The target is a STAS/SEC14 domain-containing protein from Zetaproteobacteria.

Target sequence: MAIERIFFREDNFVLTVIYGRLTNAEIGEHVIQMNREYAACSALVELADCRYLHDISALSSDGLMISAGMEKGQLRTAGSKGAIVVANDVVFGLARVYAAIAAQSRIDSRVYRDLDEAVDWLGMGHLKQAIHTEAEARNV

Starting minibinder sequence: MKLKREVKDGLNTVKDEAKNRNTKEVVGYYLLEVKDGVFKFKIFKDEDDEDNPLFSMEIPKDTSKEEVMEQAKKLMEVLEKYGMDISWLGWLN

A model of the two together, with the target as the first chain:
């Protein structure tokens, strides 16, 4: 399992931790599940921690474009903030392209290298310890 | 041509075939270079045409979101025009 989600219901916030190897099927299914499970959540705040993503060999431009397109027109993304945290320079560039495509329906999308900066920007500073705990549990 | 991957002096370079999404036949080539947070990407038609690309983008760390969006839109247009699906080989690790 390369993608895990933790929902902080009282904060209208989802932490997604992406690690190891990510495939087109996994990112596509992730977006489908986000759209389905959080269909009623307005302006859901999202953080994707990709710092432990090491292998994108099973990703392609089609997979990324299809997945980003599925985020458009959703109640959860309209007016929301989204942040992606990455360690690798190539993943950083790809994440910026992905965020730009997906962000057409959000207030703002940003890509960070530092988890704490992303958490502060999202306004989730009160959750930092919990976010670190969940993210570090998937550091493999 | 086959996948070429190189890391030298902090420069990550990947050059590989770009294939049609349906037939999987080679319809072009791409070059990805990453150094010091600068993301450079080219698509070209023939293996020897790196200096005459169909599409070229450069995204320095401080590139505005509006400019990234514009370049992403142009990238999507080129991928659609040539039916390309670009696979990112698993060398980021």

All structures and binding outcomes here are computed predictions, not laboratory measurements.

What happens when Met84, in a binder loop, changes to Arg? The predicted effect is strongly negative, so the starting design remains the parent sequence, on which the next change is made. Methionine only grazes the target's Ser61 and Asp62. The variant cannot be placed reliably on the target, leaving no contacts to explain the result.

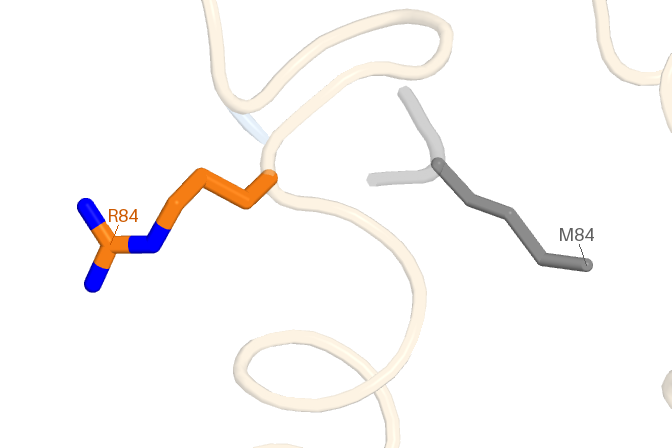
Met84 to Arg laid onto the parent's pose, with the old side chain gray and the new one orange; target residues, blue in close-ups, are too distant to be drawn here. Only one of the repeated predictions is pictured each time, with dashes for its possible hydrogen bonds; a bond that most other predictions lack is treated as absent in the text.

What if the binder's loop residue Arg21 becomes Glu? The calculation strongly disfavors this, and arginine stays. Arg21 forms a salt bridge with the target's Asp62, whereas the variant has no dependable bound structure. Reversing the charge probably replaces attraction with repulsion.

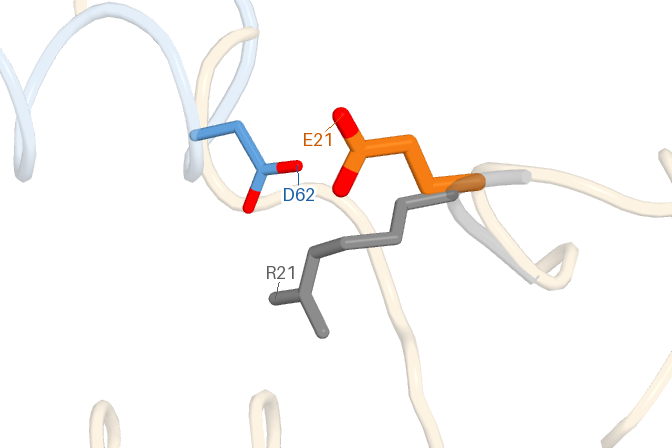
Arg21 to Glu laid onto the parent's pose, with target Asp62.

How does the binder fare with Leu89 to Lys, also in a loop? The predicted effect is positive, and Lys89 enters the parent sequence. Both side chains merely brush the target's Ser57, and the binder's Leu92 loses its packing against target Ile56, Asn88 and Val91. These contacts do not explain the gain.

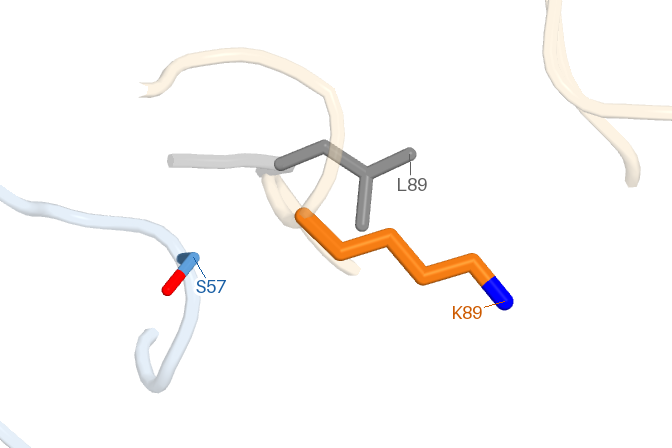
Leu89 to Lys, with target Ser57.

What does Leu79 to Asn do in the binder's first helix? It is predicted to be severely damaging and is dropped. Asparagine forms a hydrogen bond with the target's Ser61, which leucine only skims. One new bond may be poor compensation for losing a hydrophobic side chain that suits a helix much better.

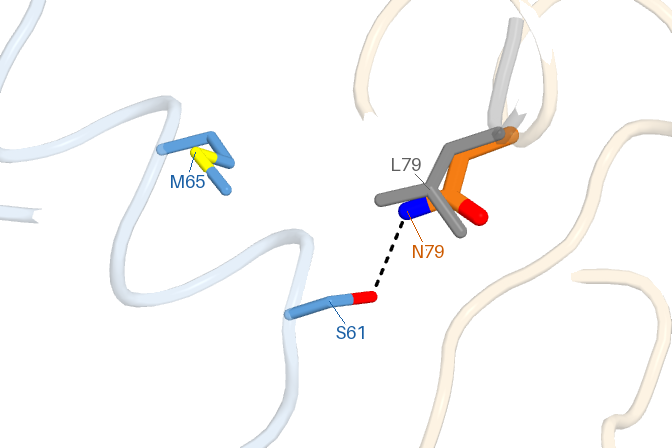
Leu79 to Asn, with target Ser61 and Met65.

At the binder's C terminus, what comes of changing Asn93 to Leu? The change is predicted to be tolerated, with no clear gain, and is not kept. Asparagine rests against the target's His54 and hydrogen-bonds to its backbone. Leucine bonds to His54 backbone to backbone and lies against target Leu53, His54, Ile56, Asn88 and Val91. Broader contact does not necessarily improve a design.

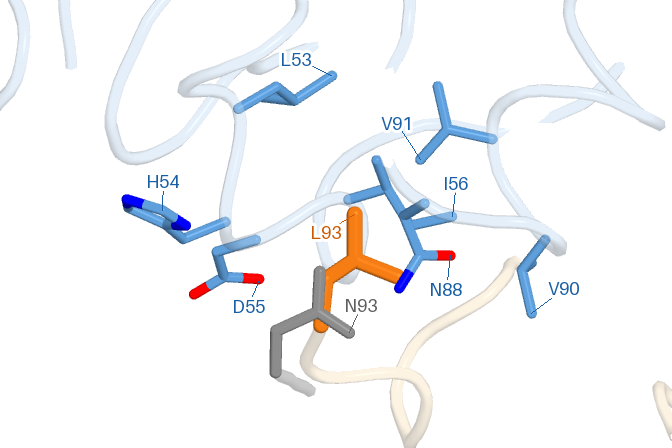
Asn93 to Leu, with target residues including Leu53, His54, Ile56, Asn88 and Val91.

Suppose the binder's loop residue Trp91 changes to Tyr: what follows? The predicted effect is about neutral, and tryptophan stays. The ring's contacts shift from target Ile56 and Val90 to His54 and Asp55, while the binder's Trp88 loses its backbone hydrogen bond with target Leu59. The loop seems able to accommodate either aromatic residue.

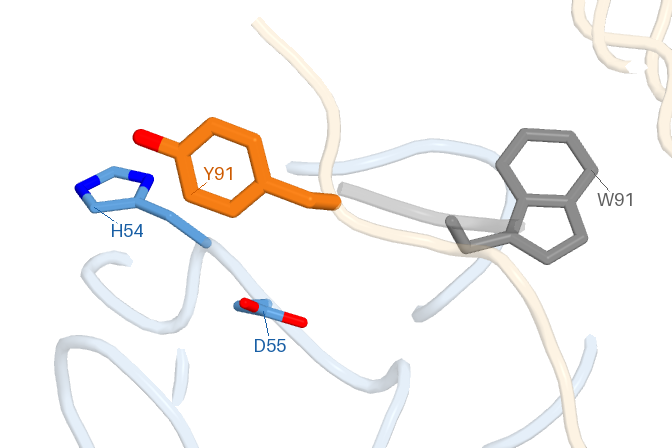
Trp91 to Tyr, with the old binder laid onto the new pose beside target His54 and Asp55.

What is the effect of Pro60 to Ser, in the loop after the binder's fifth strand? The calculation favors it, and it is carried forward. Either residue hydrogen-bonds through its backbone to the target's Arg96. The new contacts arise elsewhere: binder Ile59 meets target Phe92 and Arg96, and binder Phe39 reaches target Val90. Removing proline's rigid ring may let the nearby strands settle against the target.

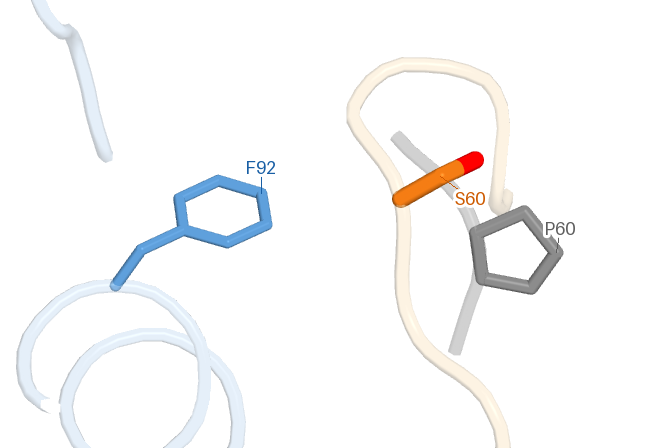
Binder Pro60 to Ser, with target Phe92.

Does Lys89 to His make a difference in the binder's loop? Hardly any is predicted, so the parent sequence keeps lysine. Histidine sits more fully against the target's Ser57, but that closer contact appears to be worth little.

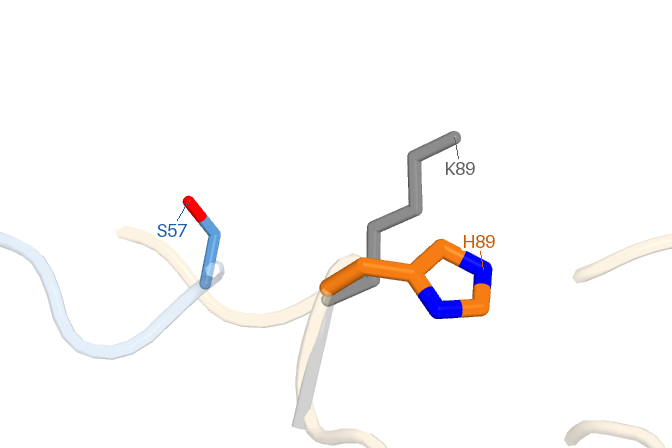
Lys89 to His, with target Ser57.

What happens if Met57, in the binder's fifth strand, is shortened to Ala? The predicted effect is negative, and methionine is retained. Its long side chain reaches the target's Val97, whereas alanine makes no lasting contact. Binder Ile59 also leaves target Phe92, and binder Lys65 loses a hydrogen bond to the backbone of target Ser109. A methyl group is probably too short to cover this hydrophobic spot.

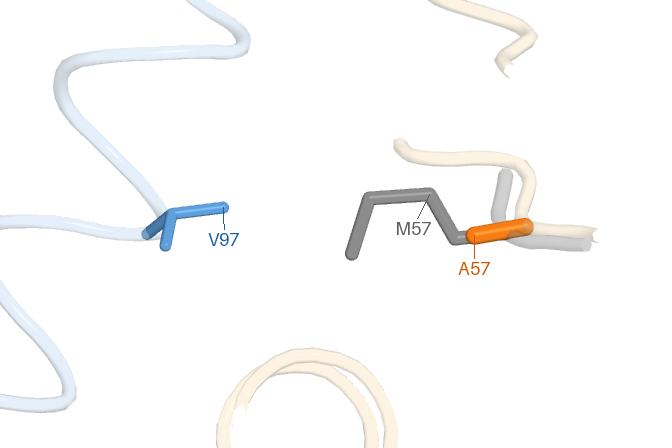
Met57 to Ala, with target Val97.

How does a trial of Lys89 to Ser in the binder turn out? Serine is predicted to be tolerated, without an advantage, and is not adopted. Like lysine, it makes only glancing contact with the target's Ser57, suggesting that neither length nor positive charge is required here.

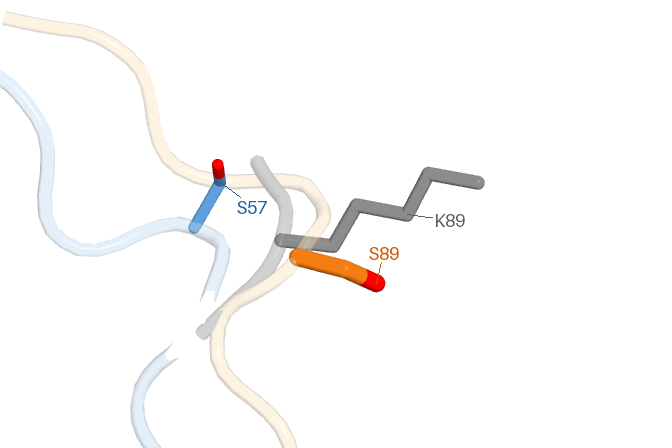
Lys89 to Ser, with target Ser57.

In the binder's third strand, what does Val34 to Met do? It is disfavored by the calculation and set aside. Both residues lie against the target's Asp89 and Val90, but binder Ile59 loses contact with target Phe92. Compact, branched valine suits a strand, and a longer side chain may disturb how the sheet meets the target.

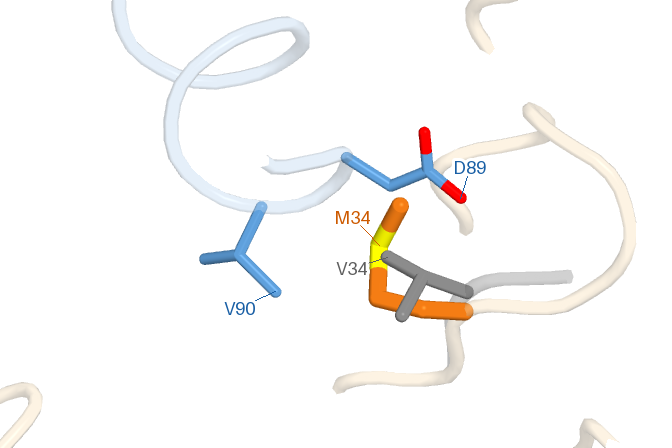
Val34 to Met, with target Asp89 and Val90.

And Phe39 to Arg, in the binder's fourth strand? The predicted effect is strongly negative, so phenylalanine stays. Its ring covers the target's Val90, Gly93 and Leu94, whereas arginine leans on target Asp89 and hydrogen-bonds to its backbone. Binder Val34 loses its contacts with Asp89 and Val90, and binder Gly37 its backbone hydrogen bond to Asp89. A charged group seems ill suited to this nonpolar helix surface.

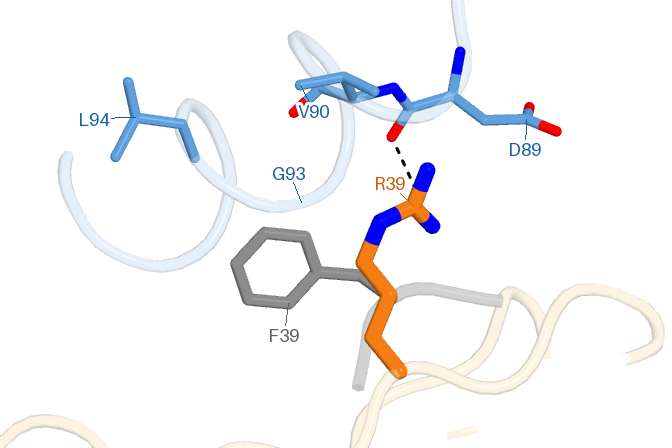
Phe39 to Arg, with target Asp89, Val90, Gly93 and Leu94.

What results from changing the binder's Val34 to Phe? This is predicted to be damaging, and valine remains. The ring touches the target's Asp89 but no longer Val90. Binder Gly37 loses its hydrogen bond to Asp89, while binder Ile59 and Leu75 part from target Phe92 and Met65, respectively. As with methionine, extra bulk is a plausible cause.

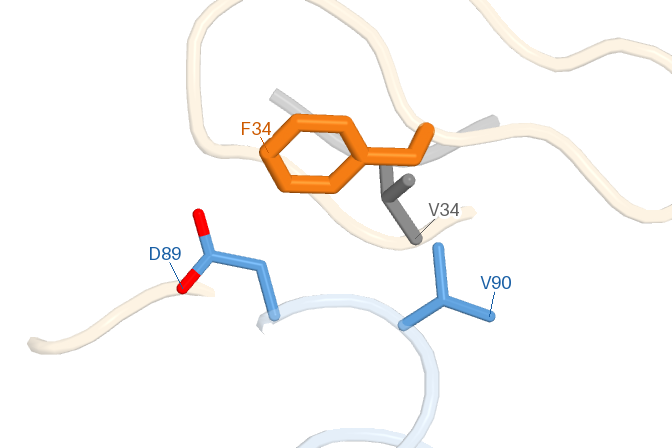
Val34 to Phe, with target Asp89 and Val90.

What about Asn12 to Leu, in the binder's second strand? It is predicted to be advantageous and joins the parent sequence. Asparagine has no consistent target contact, while leucine just reaches the target's Val90. Binder Trp91 gains contact with target Leu94, and binder Leu92 with target His54 and Ile56. In exchange, binder Ile59 leaves target Phe92, and binder Lys65 and Asp85 lose hydrogen bonds to the backbones of target Ser109 and Ser61, respectively. Leucine may act indirectly, helping to organize the hydrophobic side chains of the C-terminal loop.

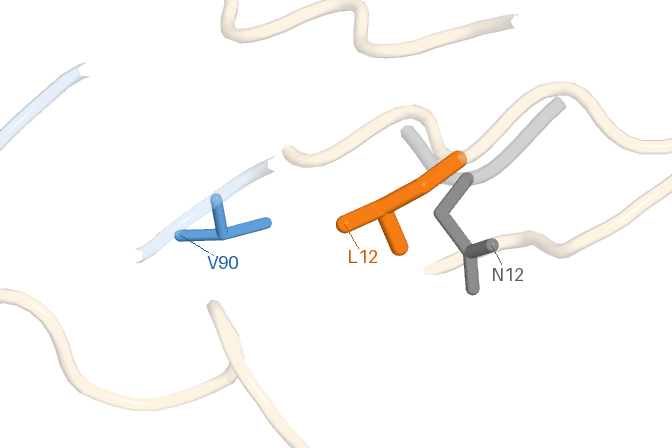
Asn12 to Leu, with target Val90.

How does the binder's Met84 to Arg fare in the present parent sequence? This time it is predicted to be tolerated, with no real gain, and is not kept. Both residues lightly touch the target's Ser61 and Asp62, and binder Asp85 regains its hydrogen bond to the Ser61 backbone. The contrast with the first trial suggests that the effect depends on the surrounding sequence, though no single intervening change can be credited.

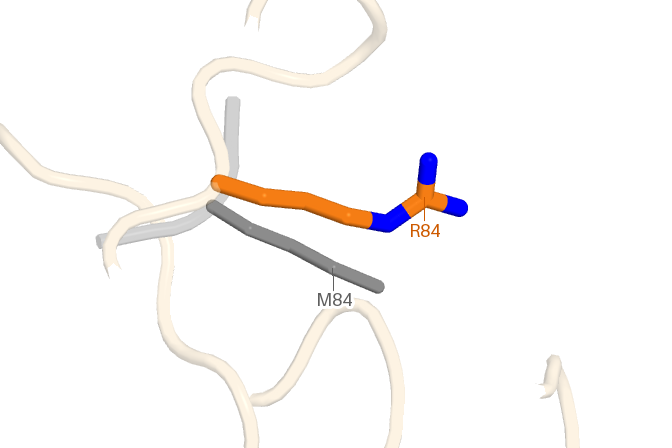
Met84 to Arg, with no target residue near enough to be drawn.

What does an aromatic ring do when the binder's Lys89 becomes Tyr? The calculation is roughly indifferent, and lysine stays. Tyrosine turns a faint contact with the target's Ser57 into a fuller one, while binder Trp91 loses target Ile56. These shifts may cancel, or both may be minor.

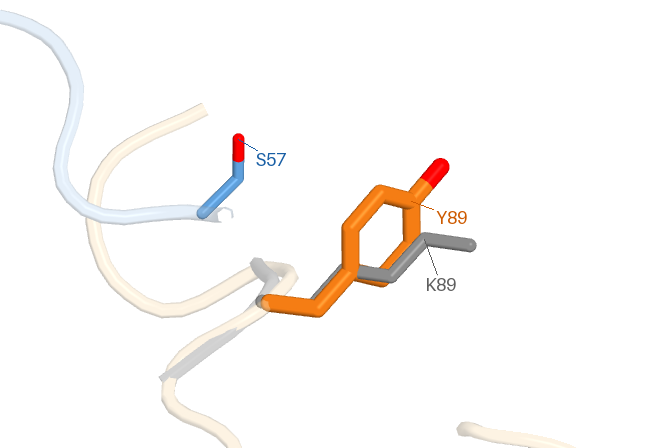
Lys89 to Tyr, with target Ser57.

In the same binder loop, what follows from Ser87 to Ile? The predicted effect is close to neutral, leaving the parent sequence unchanged. Serine skims the target's Ser57, Leu59 and Ser60, while isoleucine settles against Ser60. That small polar residue probably offers little reward for added hydrophobic surface.

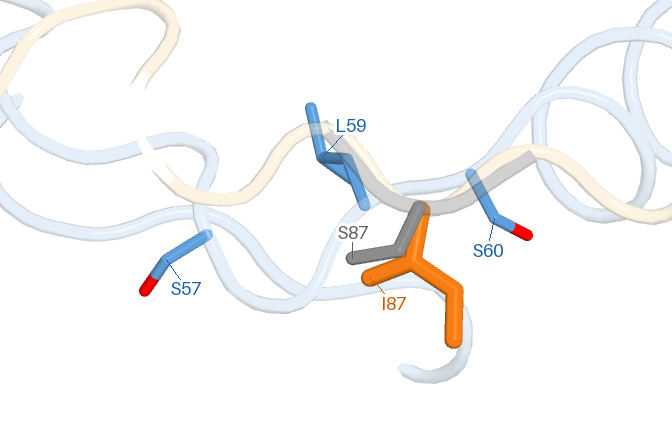
Ser87 to Ile, with target Ser57, Leu59 and Ser60.

What if the binder's Lys89 goes back to Leu? The reversal is neither clearly favored nor disfavored, so lysine is retained. Each side chain only brushes the target's Ser57. Lysine's earlier advantage is not evident in this sequence, and the contacts do not say why.

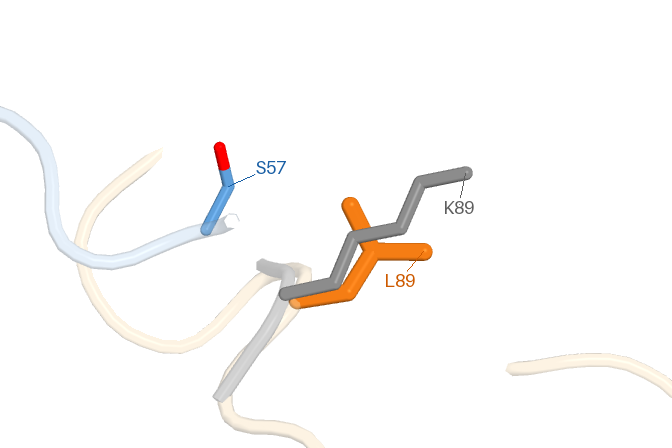
Lys89 to Leu, with target Ser57.

The best design overall carries Leu89 to Lys, Pro60 to Ser and Asn12 to Leu. The calculation strongly favors it over the start and predicts its interface with confidence.

Final sequence: MKLKREVKDGLLTVKDEAKNRNTKEVVGYYLLEVKDGVFKFKIFKDEDDEDNPLFSMEISKDTSKEEVMEQAKKLMEVLEKYGMDISWKGWLN

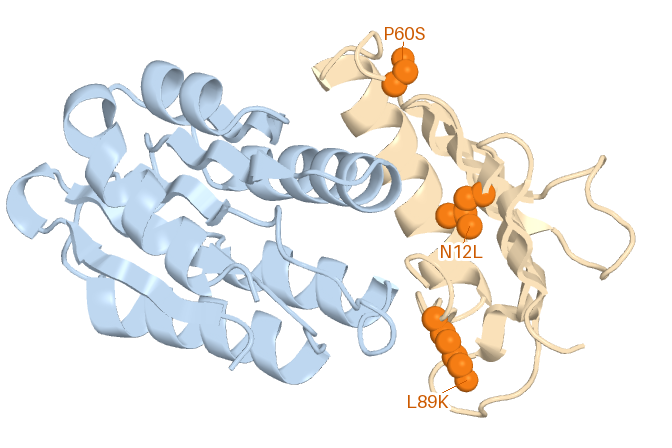
The final complex, with the target pale blue, the binder pale orange and the side chains that differ from the start as orange spheres.

Against this target, the predictions favor hydrophobic cover for the helix running from Asp89 to Gln104. On the binder, that means aromatic Phe39 over target Val90, Gly93 and Leu94, compact Val34 beside it, and a side chain with methionine's reach at position 57. The binder's first helix adds nonpolar contacts through Val68, Met69, Leu75 and Met76, while its Trp88, Trp91 and Leu92 gather around target Ile56. Of these helix and loop residues, only Trp91 is varied in a trial, and it tolerates tyrosine.

Among polar contacts, the predictions favor positively charged binder Arg21 opposite target Asp62. The modelled interface also pairs binder Lys65 with target Asp108, and has hydrogen bonds from binder Asp85 and Ile86 to the target's Ser60 to Asp62 stretch, and from the backbones of binder Ser60 and Thr63 to target Arg96. Serine is preferred to proline at binder position 60 and leucine to asparagine at 12, apparently for their effects on other contacts, while 87, 89 and 93 allow some variety. The changes the calculation argues against are a negative charge at binder position 21, extra bulk at 34, arginine at 39, shortening to alanine at 57 and asparagine in place of the helical Leu79.